Designing a minibinder for a Haematobacter DUF6950 domain-containing protein

Our starting design is a helical minibinder of 88 residues, modelled against a DUF6950 domain-containing protein from Haematobacter.

The target: MNRQMMLFDYIAAVWSRPMDDGHDCARFADDWYRAVHGESLMPFNYRSQGRALARLRKMGFADHVAYLATRLEECPVALGQVGDIAAVPGQQYPALGIVQGEGIYAPMPTGKIVVPLTAAERMFRL

The starting binder: DESEERARRARAFIEAWSSIDDVFLEAIRKFKKRAGGKPPTEEDFEEVRKKMEDKLSEKAPYLSKDDKRRLERLIRDRVNILKNKFAQ

Predicted starting complex, target first:
């Protein structure tokens, strides 16, 4: 199954799921990475997005994007490919989205939304 | 004024795209539940196409001609993806 079909299967399963302690923006991206690669980017346990951020800061990272920059190859935003992980603007911290073409599937409190590729601030090759 | 109008058009484009993909992803879920049974028919795919077109029509008065054409292409692409994925 090609990457685009894997993405649509994944997004269809989580599209309407609200953000909660088991499904935050970091887990949205990490669960996708695991679906493709069979292993987790963030192989540490946490109960909430706030505790995940606190854990990362104890490890010396400002946020999830800083952590991802040490784990994945960064690329120019304009060169994002289907499945790549994008940093997009968030309330207090950048959110993580997944590229689906000219758009990005991005998390929201009640589910997911499509935003344009130009909303991405940073891009990481899956 | 013009700034608010531009923001309104941009919001309409995002909302239309998200609504079209809502229909698309729901179709994937529903057709997967039928897995191992009957494949979707041409009528099933046409029903999904019409639902996507209805979502575009809801926002059409607020869209530029270029944005409307882009979303029409998106709908065609999404239906083709469904057919390729679920038609045997």
């Amino acid at each position: 199954m090609n990457r685009q079909m894997m993405l649509f299967d994944y997004i269809a399963a989580v599209w309407s799921r609200p953000m909660d302690d088991g499904h935050d923006c970091a887990r949205f991206a990490d669960d996708w990475y695991r679906a493709v690669h069979g292993e987790s980017l963030m192989p540490f346990n946490y109960r909430s997005q706030g505790r995940a951020l606190a854990r990362l800061r104890k490890m010396g990272f400002a946020d999830h994007v800083a952590y991802l920059a040490t784990r994945l190859e960064e690329c120019p935003v304009a060169l994002g490919q289907v499945g790549d992980i994008a940093a997009v603007p968030g309330q207090q911290y950048p959110a993580l989205g997944i590229v689906q073409g000219e758009g990005i599937y991005a998390p929201m409190p009640t589910g997911k939304i499509v935003v344009p590729l130009t909303a991405a601030e940073r891009m990481f090759r899956l | 004024d013009e700034s608010e109008e531009r923001a309104r058009r941009a919001r309409a484009f995002i909302e239309a795209w998200s609504s079209i993909d809502d229909v698309f992803l729901e179709a994937i879920r529903k057709f997967k539940k039928r897995a191992g049974g009957k494949p979707p028919t041409e009528e099933d795919f046409e029903e999904v196409r019409k639902k996507m077109e209805d979502k575009l029509s809801e926002k059409a008065p607020y869209l530029s001609k270029d944005d409307k054409r882009r979303l029409e292409r998106l709908i065609r692409d999404r239906v083709n993806i469904l057919k390729n994925k679920f038609a045997q």

The binder's first helix lies across a target helix (F8, D9, I11, A12), the following loop (W15) and neighbouring strands (Q100, Y105, V114, P116). Its third helix reaches the target's M5, F8, D9 and Q100. All structures and binding effects here are computed rather than measured, and may be mistaken. Every substitution is made in the binder, on the running best, which is initially this design.

1. Binder F24, in the first helix, rests against target F8. What does F to L at position 24 do to binding? Predicted strength falls sharply, and the mutant has no reliable placement on the target. Leucine is still hydrophobic, but it probably cannot replace the broad, flat face of the ring.

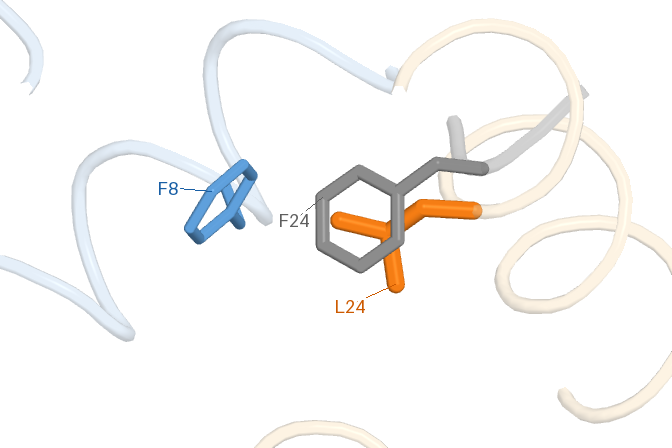
F to L at position 24 beside target F8, with the old side chain gray, the new one orange and target residues blue. The close-ups each come from a single predicted structure, whose polar contacts are dashed; some don't hold up in repeat predictions, and the text doesn't count them.

2. Binder R78, in the third helix, lies against target F8 and hydrogen-bonds to Q100. Is R to K at position 78 expected to raise affinity? No, a large decrease is expected, with no dependable binding pose. Lysine keeps the charge, so arginine's reach and flat, hydrogen-bonding tip may be what matters.

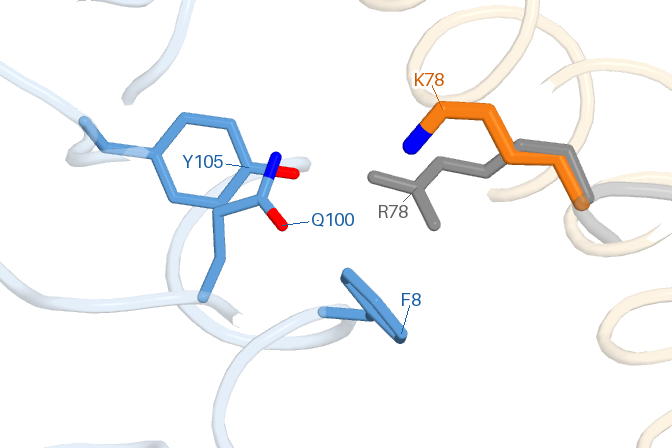
R to K at position 78, overlaid on the earlier design's pose, with target F8, Q100 and Y105.

3. Binder S18, in the first helix, hydrogen-bonds to the backbone of target V114. Does S to T at position 18 improve, impair or maintain binding? It likely improves it. Threonine preserves that bond and also touches target I113, presumably through its extra methyl group. This mutant becomes the running best.

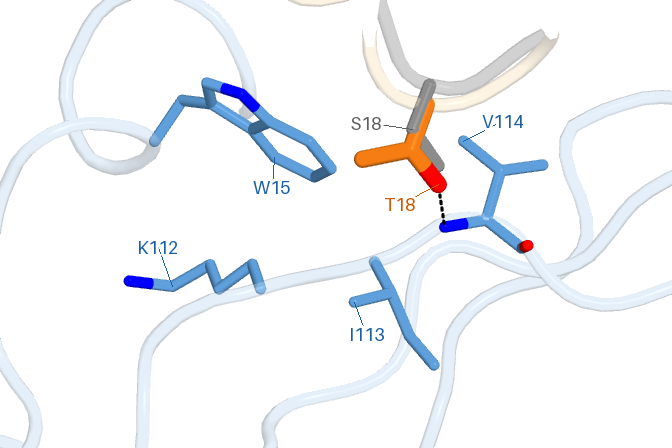
S to T at position 18, with target W15, K112, I113 and V114.

4. Binder L25 nestles against target I11, A12 and W15, while K85, in the third helix, touches M5 and forms a salt bridge with D9. Would L to Q at position 25, with K to L at position 85, make a stronger or weaker candidate? Much weaker, the prediction suggests, and no convincing pose emerges. A polar amide on a hydrophobic patch and a lost charge pair could each hurt, and we cannot separate them here.

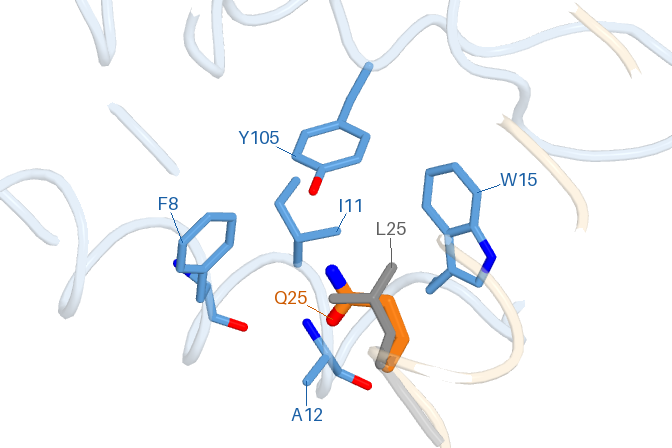
L to Q at position 25, overlaid on the earlier design's pose, with target F8, I11, A12, W15 and Y105.

5. Consider binder K85 alone, with its contacts to target M5 and D9. Is K to H at position 85 an upgrade? No, it is a predicted downgrade. Histidine still meets M5 but loses the salt bridge, plausibly because it is shorter and mostly uncharged. Farther off, binder T18 leaves I113, and D21 loses its hold on Q100 and V114.

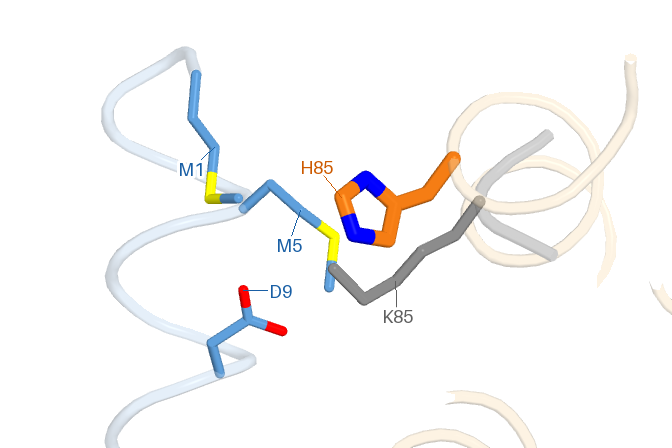
K to H at position 85, with target M1, M5 and D9.

6. Binder R29, in the first helix, leans on target A12 and hydrogen-bonds to its backbone. How does R to Q at position 29 affect binding? Predicted strength is essentially unchanged. Glutamine keeps the packing without the hydrogen bond, suggesting that this bond contributes little. The running best keeps R29.

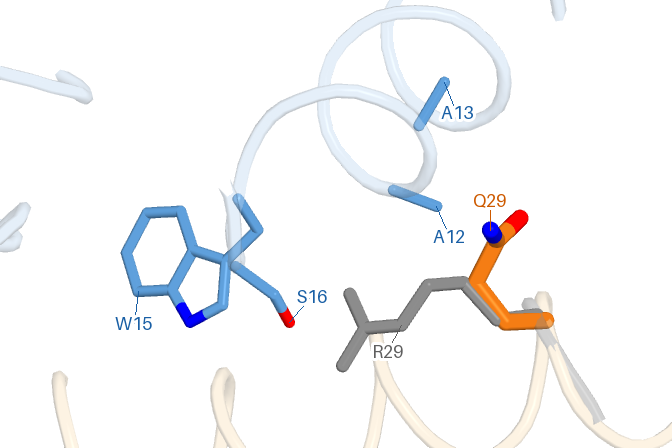
R to Q at position 29, with target A12, A13, W15 and S16.

7. Binder F24 contacts target F8, and K85 contacts M5 and D9. Should we expect higher affinity from F to L at position 24 together with K to L at position 85? No, we expect a steep drop. The leucines still touch F8 and M5 respectively, but the salt bridge disappears. Binder R78 picks up a hydrogen bond to Q100 as D21 loses one, and T18 leaves I113. Since L24 alone was very damaging earlier, we cannot tell what L85 costs.

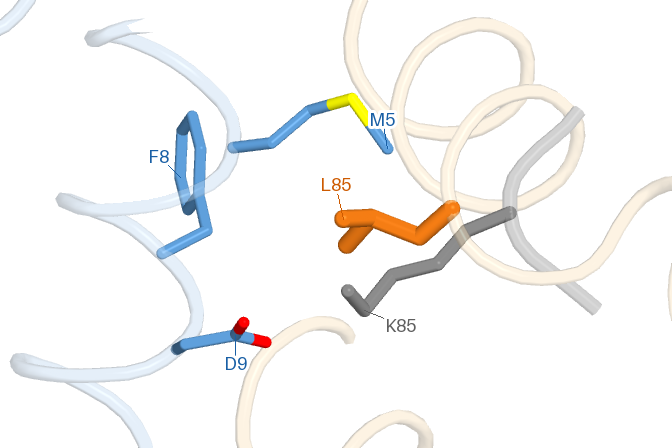
K to L at position 85, with target M5, F8 and D9.

8. Binder F24 presents a plain aromatic ring to target F8. Does F to Y at position 24 help, harm or preserve binding? It likely harms it severely, leaving the pose uncertain. An aromatic ring alone seems insufficient: the added hydroxyl may lack room or a polar partner.

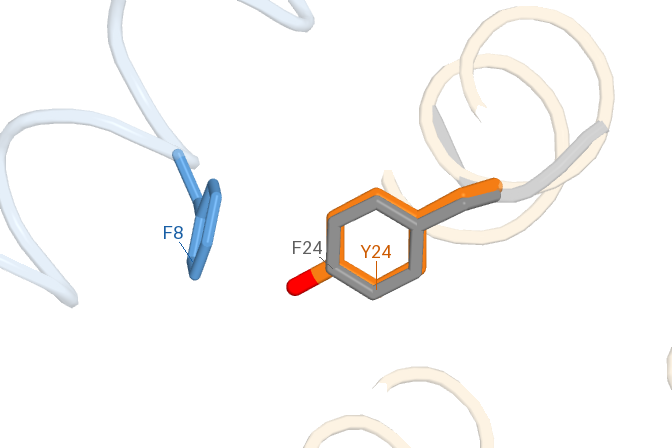
F to Y at position 24, overlaid on the earlier design's pose, with target F8.

9. Binder T18 touches target I113 and bonds to the V114 backbone, while R78 rests on F8. Is a mutant with T to M at position 18 and R to N at position 78 stronger or weaker? Far weaker, by prediction, with no trustworthy pose. Methionine lacks threonine's hydroxyl and asparagine lacks arginine's length, so either could be responsible.

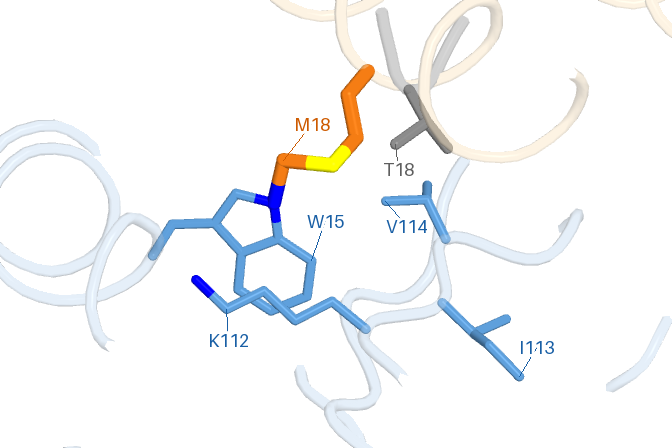
T to M at position 18, with target W15, K112, I113 and V114.

10. Take binder R78 by itself, lying against target F8. Does R to N at position 78 beat the running best? No, it is a major predicted downgrade, again without a settled pose. Asparagine is probably too short to cover F8. This substitution could account for the previous result, leaving the effect of M18 unknown.

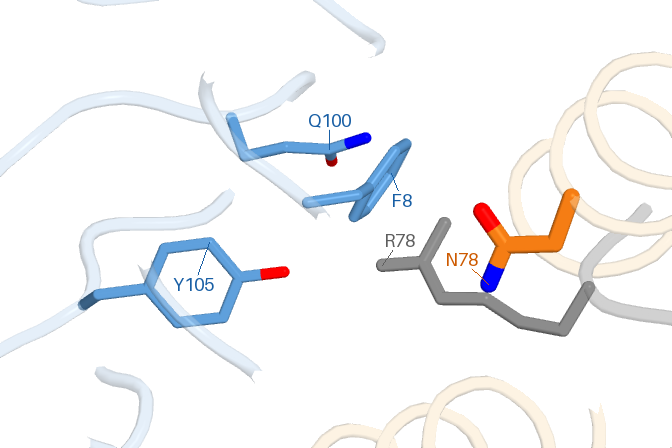
R to N at position 78, with target F8, Q100 and Y105.

11. Binder F13, in the first helix, makes no consistent contact with the target. What is the impact of F to W at position 13? Computed binding strength increases. Tryptophan reaches target V115 and P116, so its larger ring probably extends the hydrophobic interface. Binder R78 also regains its hydrogen bond to Q100, while D21 slips off V114. We carry W13 forward alongside T18.

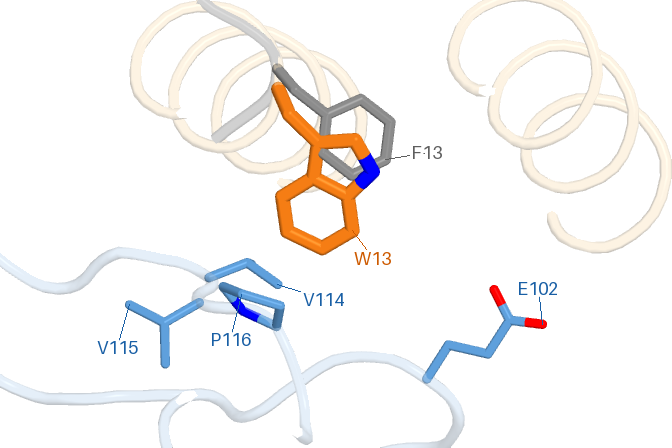
F to W at position 13, with target E102, V114, V115 and P116.

12. Binder F24 touches target F8, and I28, a helical turn along, touches F8 and A12. Is affinity expected to rise with F to V at position 24 and I to V at position 28? No, a large fall is expected, and the model finds no firm placement. Shrinking both side chains may leave a gap around F8, though their separate effects are unresolved.

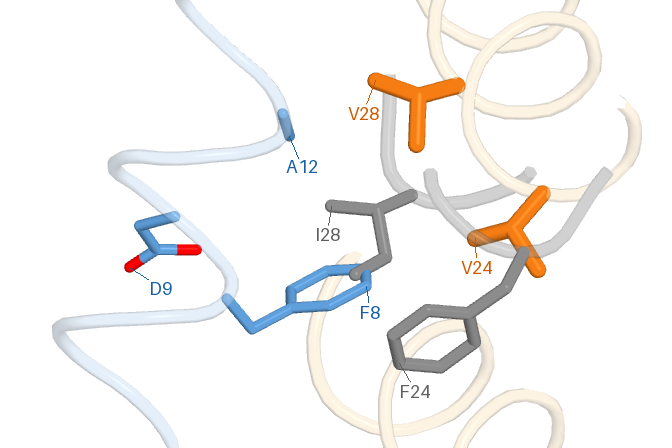
I to V at position 28 and F to V at position 24, with target F8, D9 and A12.

13. Binder L25 sits on target I11, A12 and W15, and I81, in the third helix, on M5 and F8. Do L to F at position 25 and I to Y at position 81 together improve, impair or maintain binding? They likely improve it. F25 keeps leucine's partners and adds F8 and Y105, while Y81 retains M5 and F8. Binder T18 and D21 now touch W15, and R78 hydrogen-bonds to Y105, although W17 and D21 lose Q100 and I28 loses F8. Fuller packing among aromatic rings is a plausible explanation, but neither substitution can be credited alone. Both join the running best.

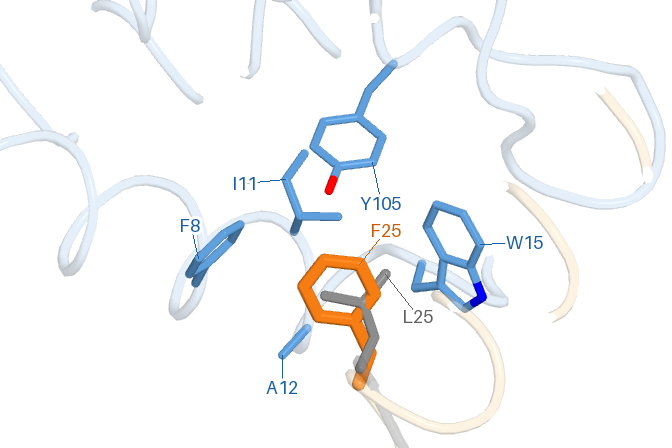
L to F at position 25, with target F8, I11, A12, W15 and Y105.

14. Binder F24 meets target F8, and F25 spans F8, I11, A12, W15 and Y105. Would F to D at both positions 24 and 25 give a stronger or weaker candidate? Far weaker, it seems from the model. The binder adopts a different pose, with both aspartates forming salt bridges to target K58. Burying charges on the original hydrophobic patch is probably too costly, and the new pairings do not compensate.

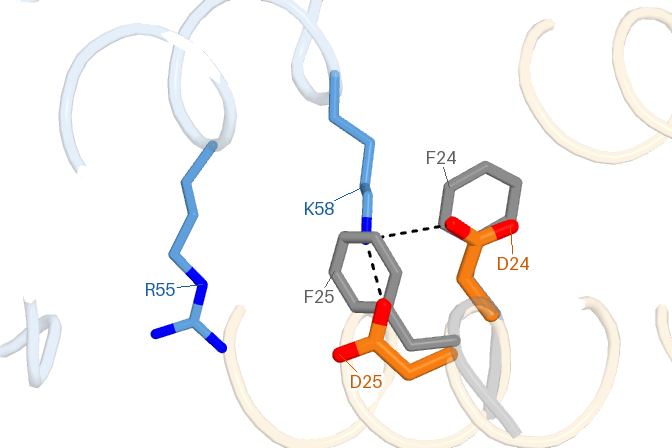
F to D at positions 25 and 24, with the old binder overlaid on the new pose, near target R55 and K58.

15. In the running best, binder K85 now makes only its salt bridge with target D9. Is K to H at position 85 an upgrade in this setting? No, it is a predicted sideways move, trading the salt bridge for contact with M5. The same substitution hurt earlier, so its cost seems to depend on the surrounding interface. K85 stays.

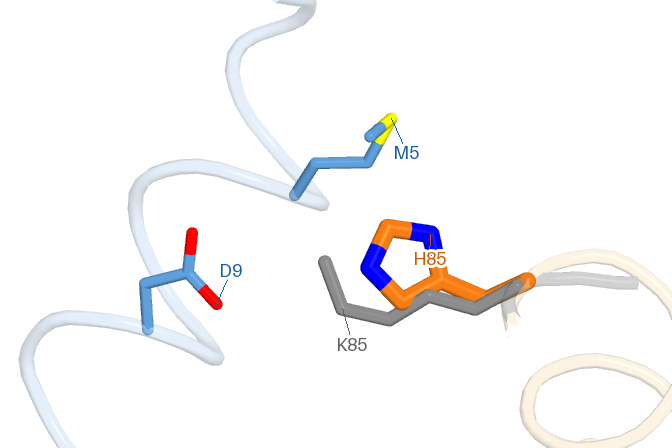
K to H at position 85, with target M5 and D9.

16. Binder F24 still rests on target F8. What does V in its place, F to V at position 24 alone, do to binding? Predicted strength drops greatly. Valine still touches F8, but binder T18 loses I113, F25 loses Y105 and I28 loses A12, despite new contacts from R70 to E102 and Y81 to D9. The smaller side chain may change how the whole helix sits.

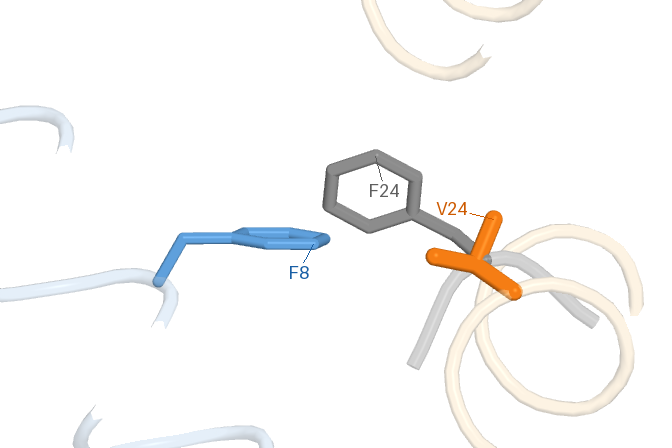
F to V at position 24, beside target F8.

The best design overall is mutant 13, carrying W13, T18, F25 and Y81. It is predicted to bind far better than the start, with a confidently modelled interface.

Its sequence: DESEERARRARAWIEAWTSIDDVFFEAIRKFKKRAGGKPPTEEDFEEVRKKMEDKLSEKAPYLSKDDKRRLERLIRDRVNYLKNKFAQ

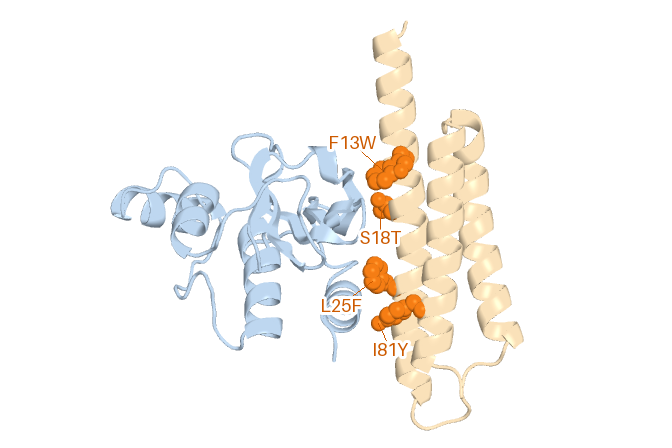
The final complex, with the target pale blue, the binder pale orange and side chains that differ from the start as orange spheres.

What does this target want? The predictions favor close hydrophobic packing around its F8 and W15. Binder position 24 needs phenylalanine, since leucine, valine and tyrosine all fare badly, and position 78 needs arginine, which covers F8 and bonds to Q100 and Y105 as lysine and asparagine apparently cannot. F25 and Y81 are favored as a pair. Along the target's strands, the predictions favor tryptophan at binder position 13 and threonine at 18, which combines packing with a backbone hydrogen bond.

Binder I14, W17, D21, D22 and K32 also contact the target but remain untested. Position 29 tolerates glutamine, and lysine is the safer choice at 85, opposite target D9. Above all, the predictions argue against shrinking the side chains around F8 or placing polar and charged groups at binder positions 24 and 25.